The target is the molybdopterin synthase sulfur carrier subunit from Pseudomonadota.

Target sequence: MDTAVKENAQQSGITVRVRFIGDLPAITGQRTRTVNLPKGATVASLFESLTQTYGKDFSLRLFSRPGKLHHTIFIFVDGEDYNERDGLAAKLGESSEVELLMLPVICGG

Starting nanobody, numbered sequentially along the chain: DVQLVESGGGLVQPGGSLRLSCAYSGSDDIIFIVDWYRQAPGKERELVAGIDFLGLGYADSTNYADSVKGRFTISRDSAKNTVYLQMNSLKPEDTAVYYCNAHALAGRKLETYWGQGTQVTVSS

Backbone model:
Amino acid sequence: MDTAVKENAQQSGITVRVRFIGDLPAITGQRTRTVNLPKGATVASLFESLTQTYGKDFSLRLFSRPGKLHHTIFIFVDGEDYNERDGLAAKLGESSEVELLMLPVICGG
Amino acid sequence: DVQLVESGGGLVQPGGSLRLSCAYSGSDDIIFIVDWYRQAPGKERELVAGIDFLGLGYADSTNYADSVKGRFTISRDSAKNTVYLQMNSLKPEDTAVYYCNAHALAGRKLETYWGQGTQVTVSS
Repeated sequence: MDTAVKENAQQSGITVRVRFIGDLPAITGQRTRTVNLPKGATVASLFESLTQTYGKDFSLRLFSRPGKLHHTIFIFVDGEDYNERDGLAAKLGESSEVELLMLPVICGG
Repeated sequence: DVQLVESGGGLVQPGGSLRLSCAYSGSDDIIFIVDWYRQAPGKERELVAGIDFLGLGYADSTNYADSVKGRFTISRDSAKNTVYLQMNSLKPEDTAVYYCNAHALAGRKLETYWGQGTQVTVSS
């Protein structure tokens, strides 16, 4: 088993279907995305992958500071608020659906 | 809870037009998507058109099934709490029950709501 290249591609990983809701589709350009992650991946791991895909501006719009989401951001893992699990440390299952909601901006800032 | 009431269905000749309405109510829920689905007898329910309610600085985002692009237009009037489906150049293949579907945030939980449907029949 090759180490570096194969840690992501050859491992029996997990498939995460991400739905972008609220203002997020305007930022990402798409309603959904499928992300493949290693076994044991967390919500935090998912955000690292999404940041690589959409760039640092995506992360800056979701996080007020490292590890802290803006209050307008909601995360649901298989329909359950991630705070009902272990927050960003919550582990994702082999076939998880994650909904990311950014509440629409009502007042211009 | 969000309640959805569809209206505007009926019998129409091929080439005709109908406008469907989906009136939504539910004071505490934040609606962020409304979709129209349709189901013909013996077929699976299919997405026809959808609208994403976007915030200030963004136009609402719309999407359509290939079979209706150019003929159907989804829109909303937020003052009336209503989403419309304008259906032009109707074909017999458009005959179905049309359902309104809403996705909303209820407290800290995502919810999906369905209307009871309205019949559209395109026939000579």

All structures and binding effects here are computed estimates that only experiments could confirm.

What happens when the nanobody takes Ile30 to Phe, Ile33 to Met, Asp52 to Tyr and Leu110 to Phe? Both isoleucines graze the target, Asp52 forms a salt bridge with target Arg31, and Leu110 rests against target Phe76 and Glu99.

Prediction: The variant ranks far worse, with no reliable binding pose, so the starting design remains the parent sequence. Losing a charge pair while adding three rings may spoil the fit.

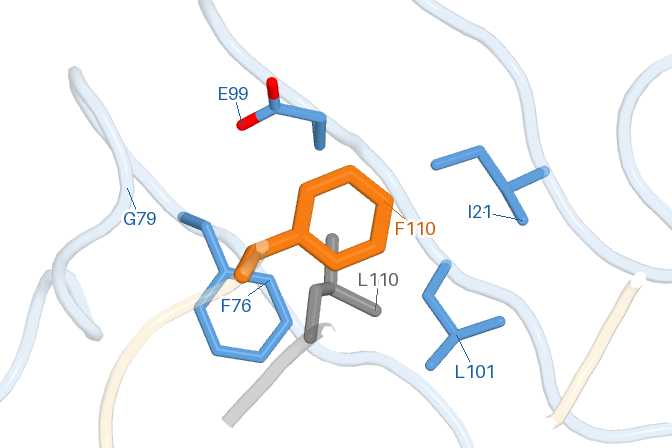
Leu110 to Phe, with the old side chain gray, the new one orange, and target residues including Phe76 and Glu99 blue. Dashes in these pictures mark polar contacts in a single prediction; the text follows the consensus of the predictions, so the two can differ.

What about Phe32 to Val, Leu105 to Val and Arg108 to Gly? Phe32 touches target Ile21 and Leu101, Leu105 touches target Phe74 and Leu101, and Arg108 meets target Phe74 and pairs with Asp81.

Prediction: Computed binding is sharply reduced, and no convincing complex forms. Shrinking three contacting side chains at once probably removes too much interface.

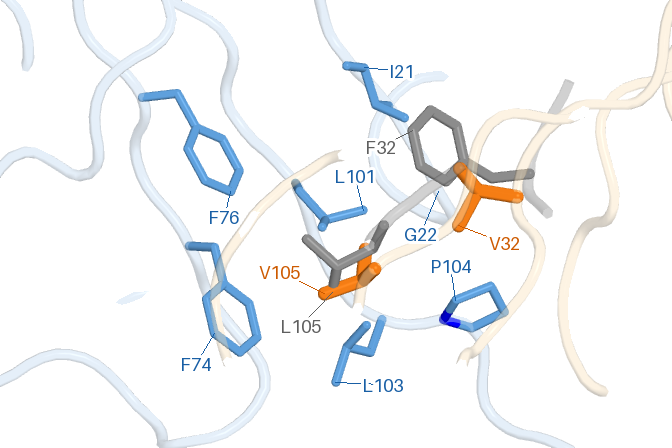
Leu105 to Val and Phe32 to Val, near target Ile21, Phe74 and Leu101.

How do Phe53 to Leu, Gly55 to Ala, His103 to Asp and Lys109 to Arg fare? Gly55's backbone hydrogen-bonds to target Asp23, while Phe53, His103 and Lys109 brush target Pro104, Arg19 and Phe76, respectively.

Prediction: This variant ranks better and becomes the parent sequence. Asp103 forms a salt bridge with target Arg19, a plausible source of the gain, since the other new side chains make little contact. Elsewhere, Asp52 gains a hydrogen bond to the backbone of target Gly22, while binder Leu56 and Tyr58 each lose one.

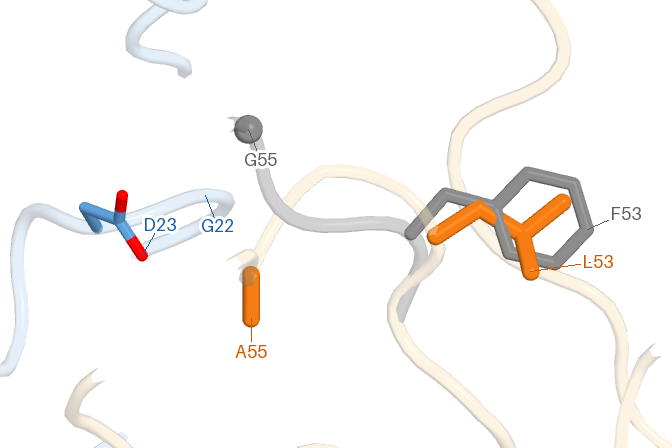
Gly55 to Ala and Phe53 to Leu, overlaid beside target Gly22 and Asp23.

What follows from Phe32 to Val with Leu110 to Tyr? Phe32 lies against target Ile21 and Leu101, and Leu110 against target Phe76.

Prediction: Modelled binding is improved, and both edits are kept. Tyr110, in CDR3, spreads across target Ile21, Phe76, Gly79, Glu99 and Leu101 and bonds backbone to backbone with Gly79. Val32 makes only faint contact, so the tyrosine may be taking over the hydrophobic patch that Phe32 covered.

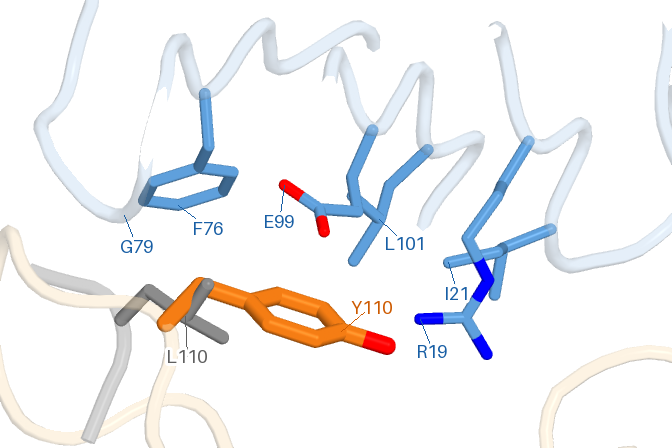
Leu110 to Tyr, among target Ile21, Phe76, Gly79, Glu99 and Leu101.

Where do Asp52 to Tyr, Arg108 to Thr and Arg109 to Gln lead? Asp52 bonds to target Gly22, Arg108 holds target Asp81 through both backbone and charge, and Arg109 leans on target Gly79.

Prediction: The variant ranks far below the parent sequence and cannot be placed reliably. Removing two positive charges beside an acidic stretch of the target could be responsible, as could the bulk at position 52.

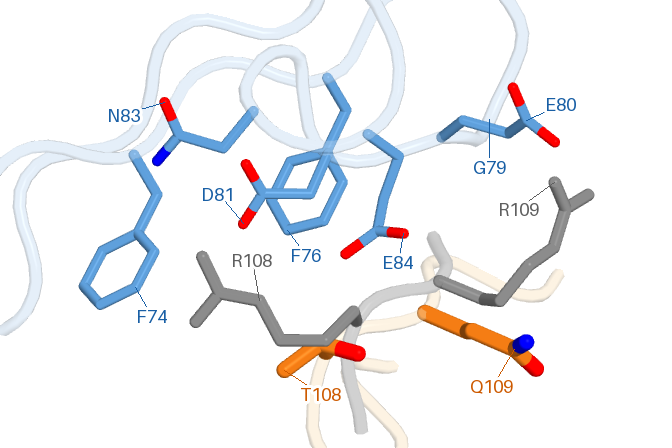
Arg108 to Thr and Arg109 to Gln, overlaid near target Gly79, Asp81 and Glu84.

What if the edits are Ala55 to His, Leu56 to Tyr, Asp103 to Trp and Arg108 to Tyr? Ala55 and Leu56 touch target Gly22 and Pro104, while Asp103 and Arg108 pair with target Arg19 and Asp81.

Prediction: Expected binding is greatly reduced, with no trustworthy pose. Four bulky rings probably cannot make up for two lost salt bridges.

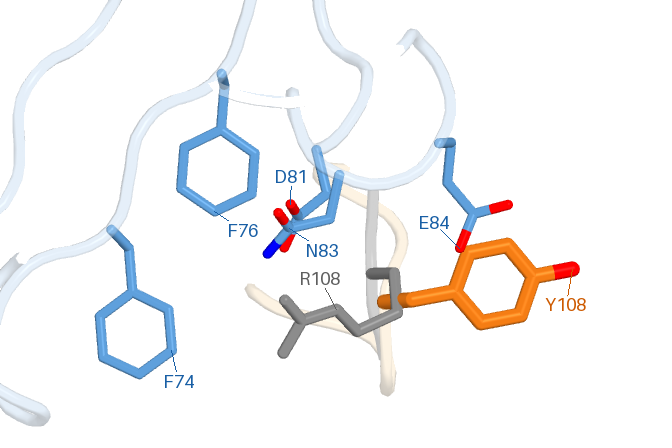
Arg108 to Tyr, beside target Phe76, Asp81 and Glu84.

How does the nanobody respond to Leu54 to Ser and Arg109 to Leu? Leu54 nestles against target Leu103 and Pro104, and Arg109 against target Gly79.

Prediction: It ranks far worse, and its placement is uncertain. Serine likely gives up hydrophobic packing, while leucine removes a charge near acidic target residues.

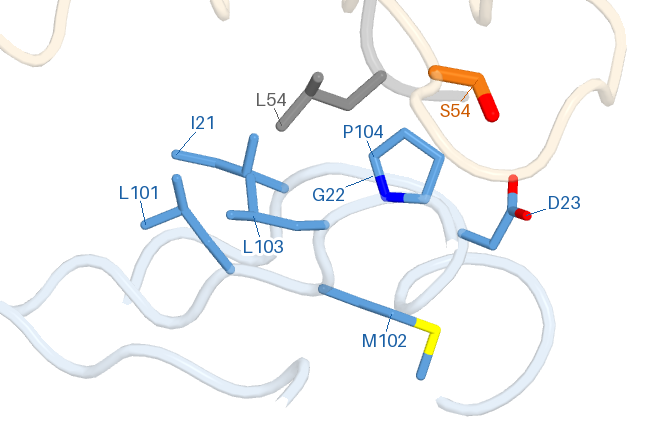
Leu54 to Ser, overlaid near target Leu103 and Pro104.

What do Val34 to Ile, Leu56 to Ser and Leu105 to Ile do? Val34 has no lasting contact, Leu56 touches target Pro104, and Leu105 touches target Phe76, Leu101 and Leu103.

Prediction: The variant ranks better and is the new parent sequence. Ser56, in CDR2, hydrogen-bonds to target Asp23 through both backbone and hydroxyl, a pairing that may explain the gain. Ile105 retains target Phe76 and Leu101, Ile34 stays off the interface, and binder Val32 settles onto target Ile21 and Leu101.

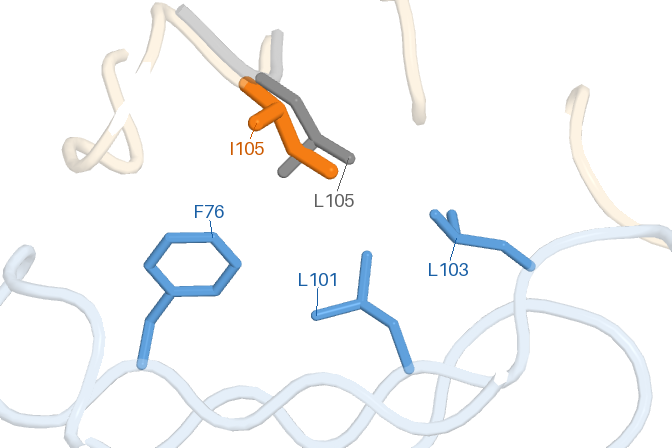
Leu105 to Ile, with target Phe76, Leu101 and Leu103.

What comes of Leu54 to Tyr, Ser56 to Ala and Arg108 to Leu? Leu54 touches target Leu103, Ser56 bonds to target Asp23, and Arg108 now forms its salt bridge with target Glu84.

Prediction: Computed binding is reduced. Tyr54 reaches target Leu103, Pro104 and Ile106, and Leu108 keeps the backbone bond to target Asp81. However, the salt bridge and both Ser56 bonds disappear, which apparently outweighs the added packing.

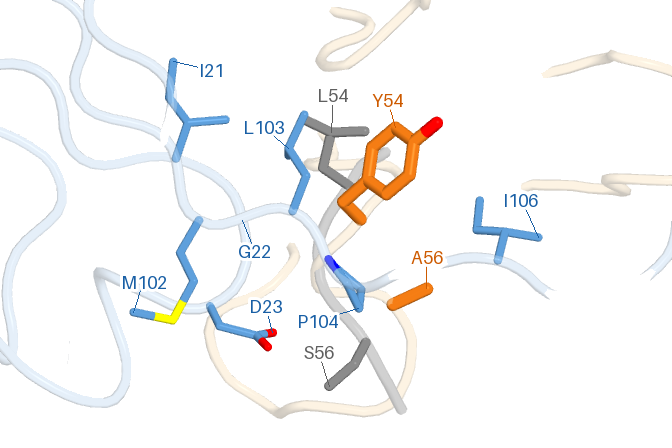
Leu54 to Tyr and Ser56 to Ala, near target Asp23, Leu103 and Pro104.

How about Arg108 to Tyr with Arg109 to Gly? Arg108 engages target Asp81 and Glu84, and Arg109 hydrogen-bonds to the backbone of target Gly79.

Prediction: This pair ranks worse. Tyr108 keeps the backbone bond and lies against target Glu84 without a charge to match it, while Gly109 only skims the surface. These acidic surroundings seem to prefer the arginines.

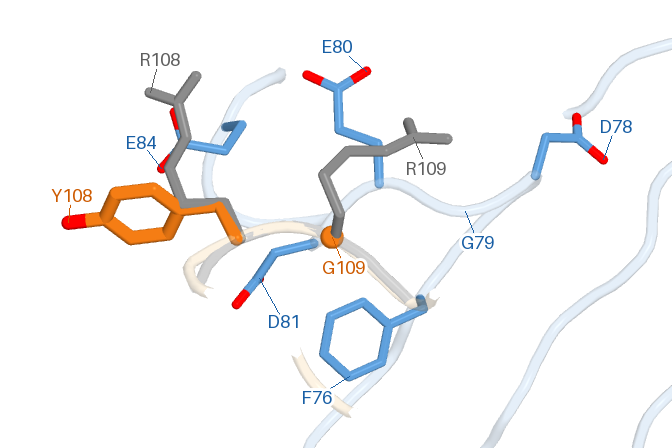
Arg108 to Tyr and Arg109 to Gly, beside target Gly79, Asp81 and Glu84.

What is the effect of Leu54 to Val, Ile105 to Trp and Arg109 to His? Leu54 contacts target Leu103, Ile105 sits on target Phe76 and Leu101, and Arg109 bonds to target Gly79.

Prediction: Modelled binding is much reduced, with no dependable pose to explain why. Tryptophan may be too large for its site, though the other edits could contribute.

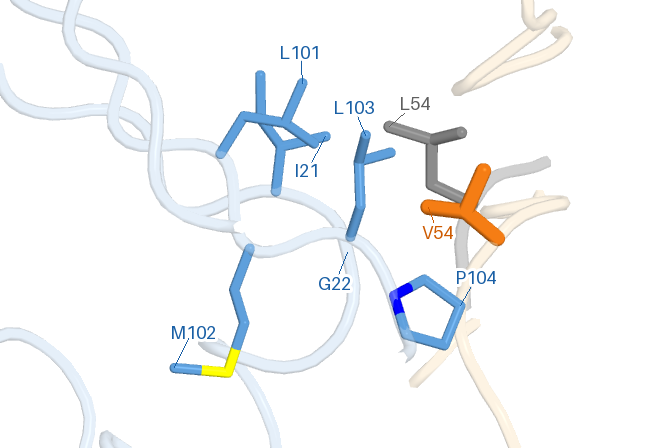
Leu54 to Val, near target Leu101, Leu103 and Pro104.

How do Ser56 to Asn, Ile105 to Phe, Arg108 to Lys and Tyr110 to Thr compare? Ser56 and Arg108 bond to target Asp23 and Glu84, while Ile105 and Tyr110 share the patch around target Phe76 and Leu101.

Prediction: The variant ranks far worse. Lys108 preserves the salt bridge and Phe105 adds packing, but Asn56 keeps only the backbone bond. Thr110 hydrogen-bonds to target Glu99 yet no longer reaches target Ile21 or Leu101. That lost coverage may hurt, as may binder Asp103 sitting close to the like-charged Glu99.

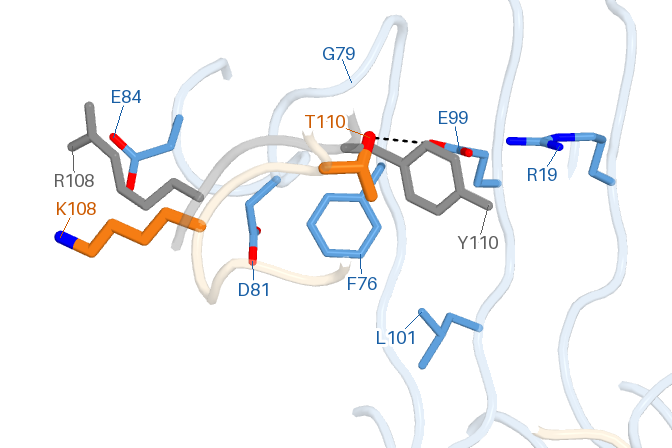
Tyr110 to Thr and Arg108 to Lys, with target Phe76, Glu84 and Glu99.

What happens with Asp52 to Val, Arg109 to Tyr and Tyr110 to Phe? Asp52 and Arg109 bond to the target backbone at Gly22 and Gly79, and Tyr110 covers the hydrophobic patch.

Prediction: Expected binding is strongly reduced. Val52 loses its hydrogen bond, Tyr109 trades its own for contact with target Glu80, and Phe110 lets go of target Leu101. The losses probably add up, so the missing tyrosine hydroxyl cannot be singled out.

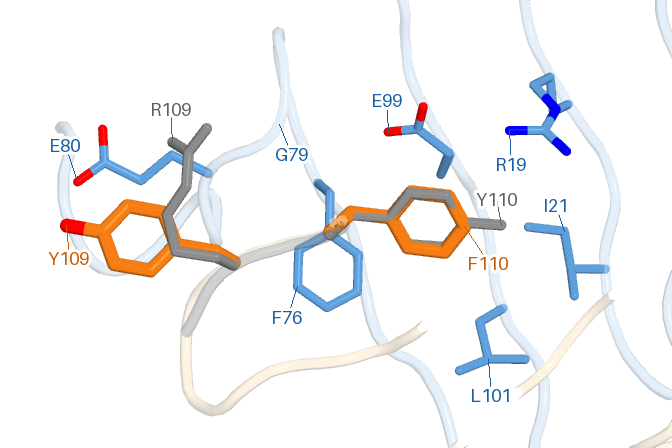
Tyr110 to Phe and Arg109 to Tyr, near target Gly79, Glu80 and Leu101.

What about Asp52 to Phe, Ser56 to Glu, Ile105 to Leu and Arg108 to Ser? Their current target partners are, in order, Gly22, Asp23, Phe76 with Leu101, and Asp81 with Glu84.

Prediction: The ranking is far worse, and the pose shifts. Phe52 finds target Gly22, Leu101 and Pro104, but Leu105 retains only target Phe76 and Ser108 only its backbone bond. Glu56 has no stable contact, perhaps because target Asp23 repels it.

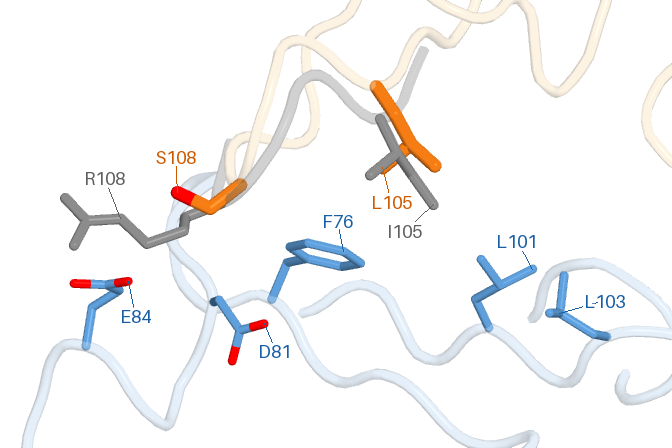
Arg108 to Ser and Ile105 to Leu, with target Phe76, Asp81, Glu84 and Leu101.

Where do Asp52 to Thr, Arg108 to Met, Arg109 to Leu and Tyr110 to Arg leave the design? Asp52 bonds to target Gly22, the arginines to target Gly79, Asp81 and Glu84, and Tyr110 spans the hydrophobic patch.

Prediction: It ranks far below the parent sequence, without a credible pose. A likely reason is reversed chemistry, with greasy side chains facing acids and a charge facing a largely nonpolar surface.

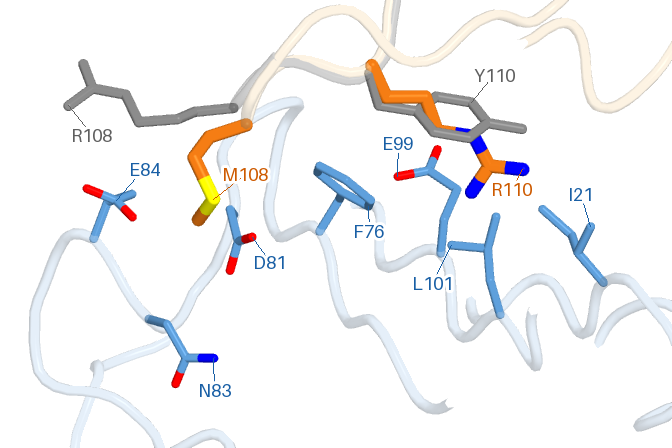
Tyr110 to Arg and Arg108 to Met, overlaid near target Phe76, Glu84 and Leu101.

What do Leu54 to Asp and Arg109 to Gln bring? Leu54 rests on target Leu103, and Arg109 bonds to target Gly79.

Prediction: Computed binding is greatly reduced. Both new residues make only glancing contact. Binder Asp52 gains a salt bridge with target Arg31, but CDR2 loses its hydrogen bonds to target Gly22 and Asp23, suggesting that Leu54 helps seat this loop.

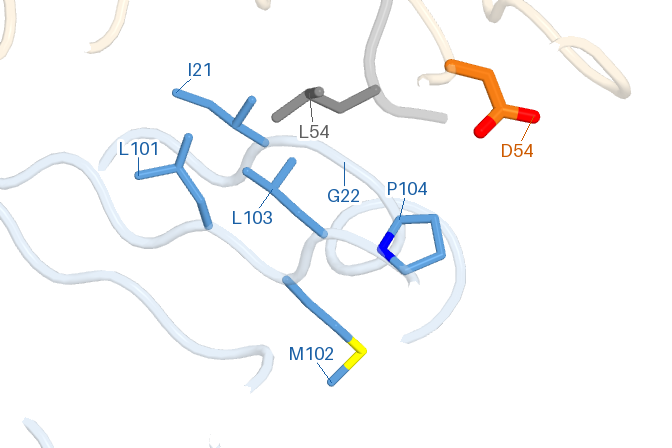
Leu54 to Asp, near target Gly22, Leu103 and Pro104.

The best design overall is the eighth variant, which ranks far better than the start and has a confidently predicted interface. It carries Phe32 to Val, Val34 to Ile, Phe53 to Leu, Gly55 to Ala, Leu56 to Ser, His103 to Asp, Leu105 to Ile, Lys109 to Arg and Leu110 to Tyr.

Final sequence: DVQLVESGGGLVQPGGSLRLSCAYSGSDDIIVIIDWYRQAPGKERELVAGIDLLASGYADSTNYADSVKGRFTISRDSAKNTVYLQMNSLKPEDTAVYYCNADAIAGRRYETYWGQGTQVTVSS

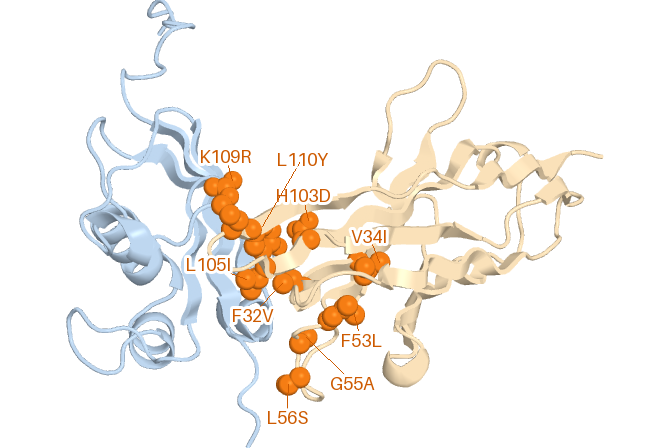
The final complex, with the target pale blue, the binder pale orange, and side chains that differ from the start as orange spheres.

Against this target, the predictions favor hydrophobic coverage flanked by matched polar contacts. Binder Tyr110, helped by the modestly sized Val32 and Ile105, covers target Ile21, Phe76 and Leu101, while binder Leu54 meets target Leu103. Around them, the favored choices are an acid at 103 for target Arg19, Asp52 and a small hydrogen-bonding Ser56 for target Gly22 and Asp23, and arginines at 108 and 109 for the target's acidic stretch from Gly79 to Glu84.

The predictions disfavor variants that strip those charges, make position 54 polar or remove the ring at 110, and extra aromatic bulk does not rescue lost polar bonds. Because every variant combines edits, each single-position preference remains an inference.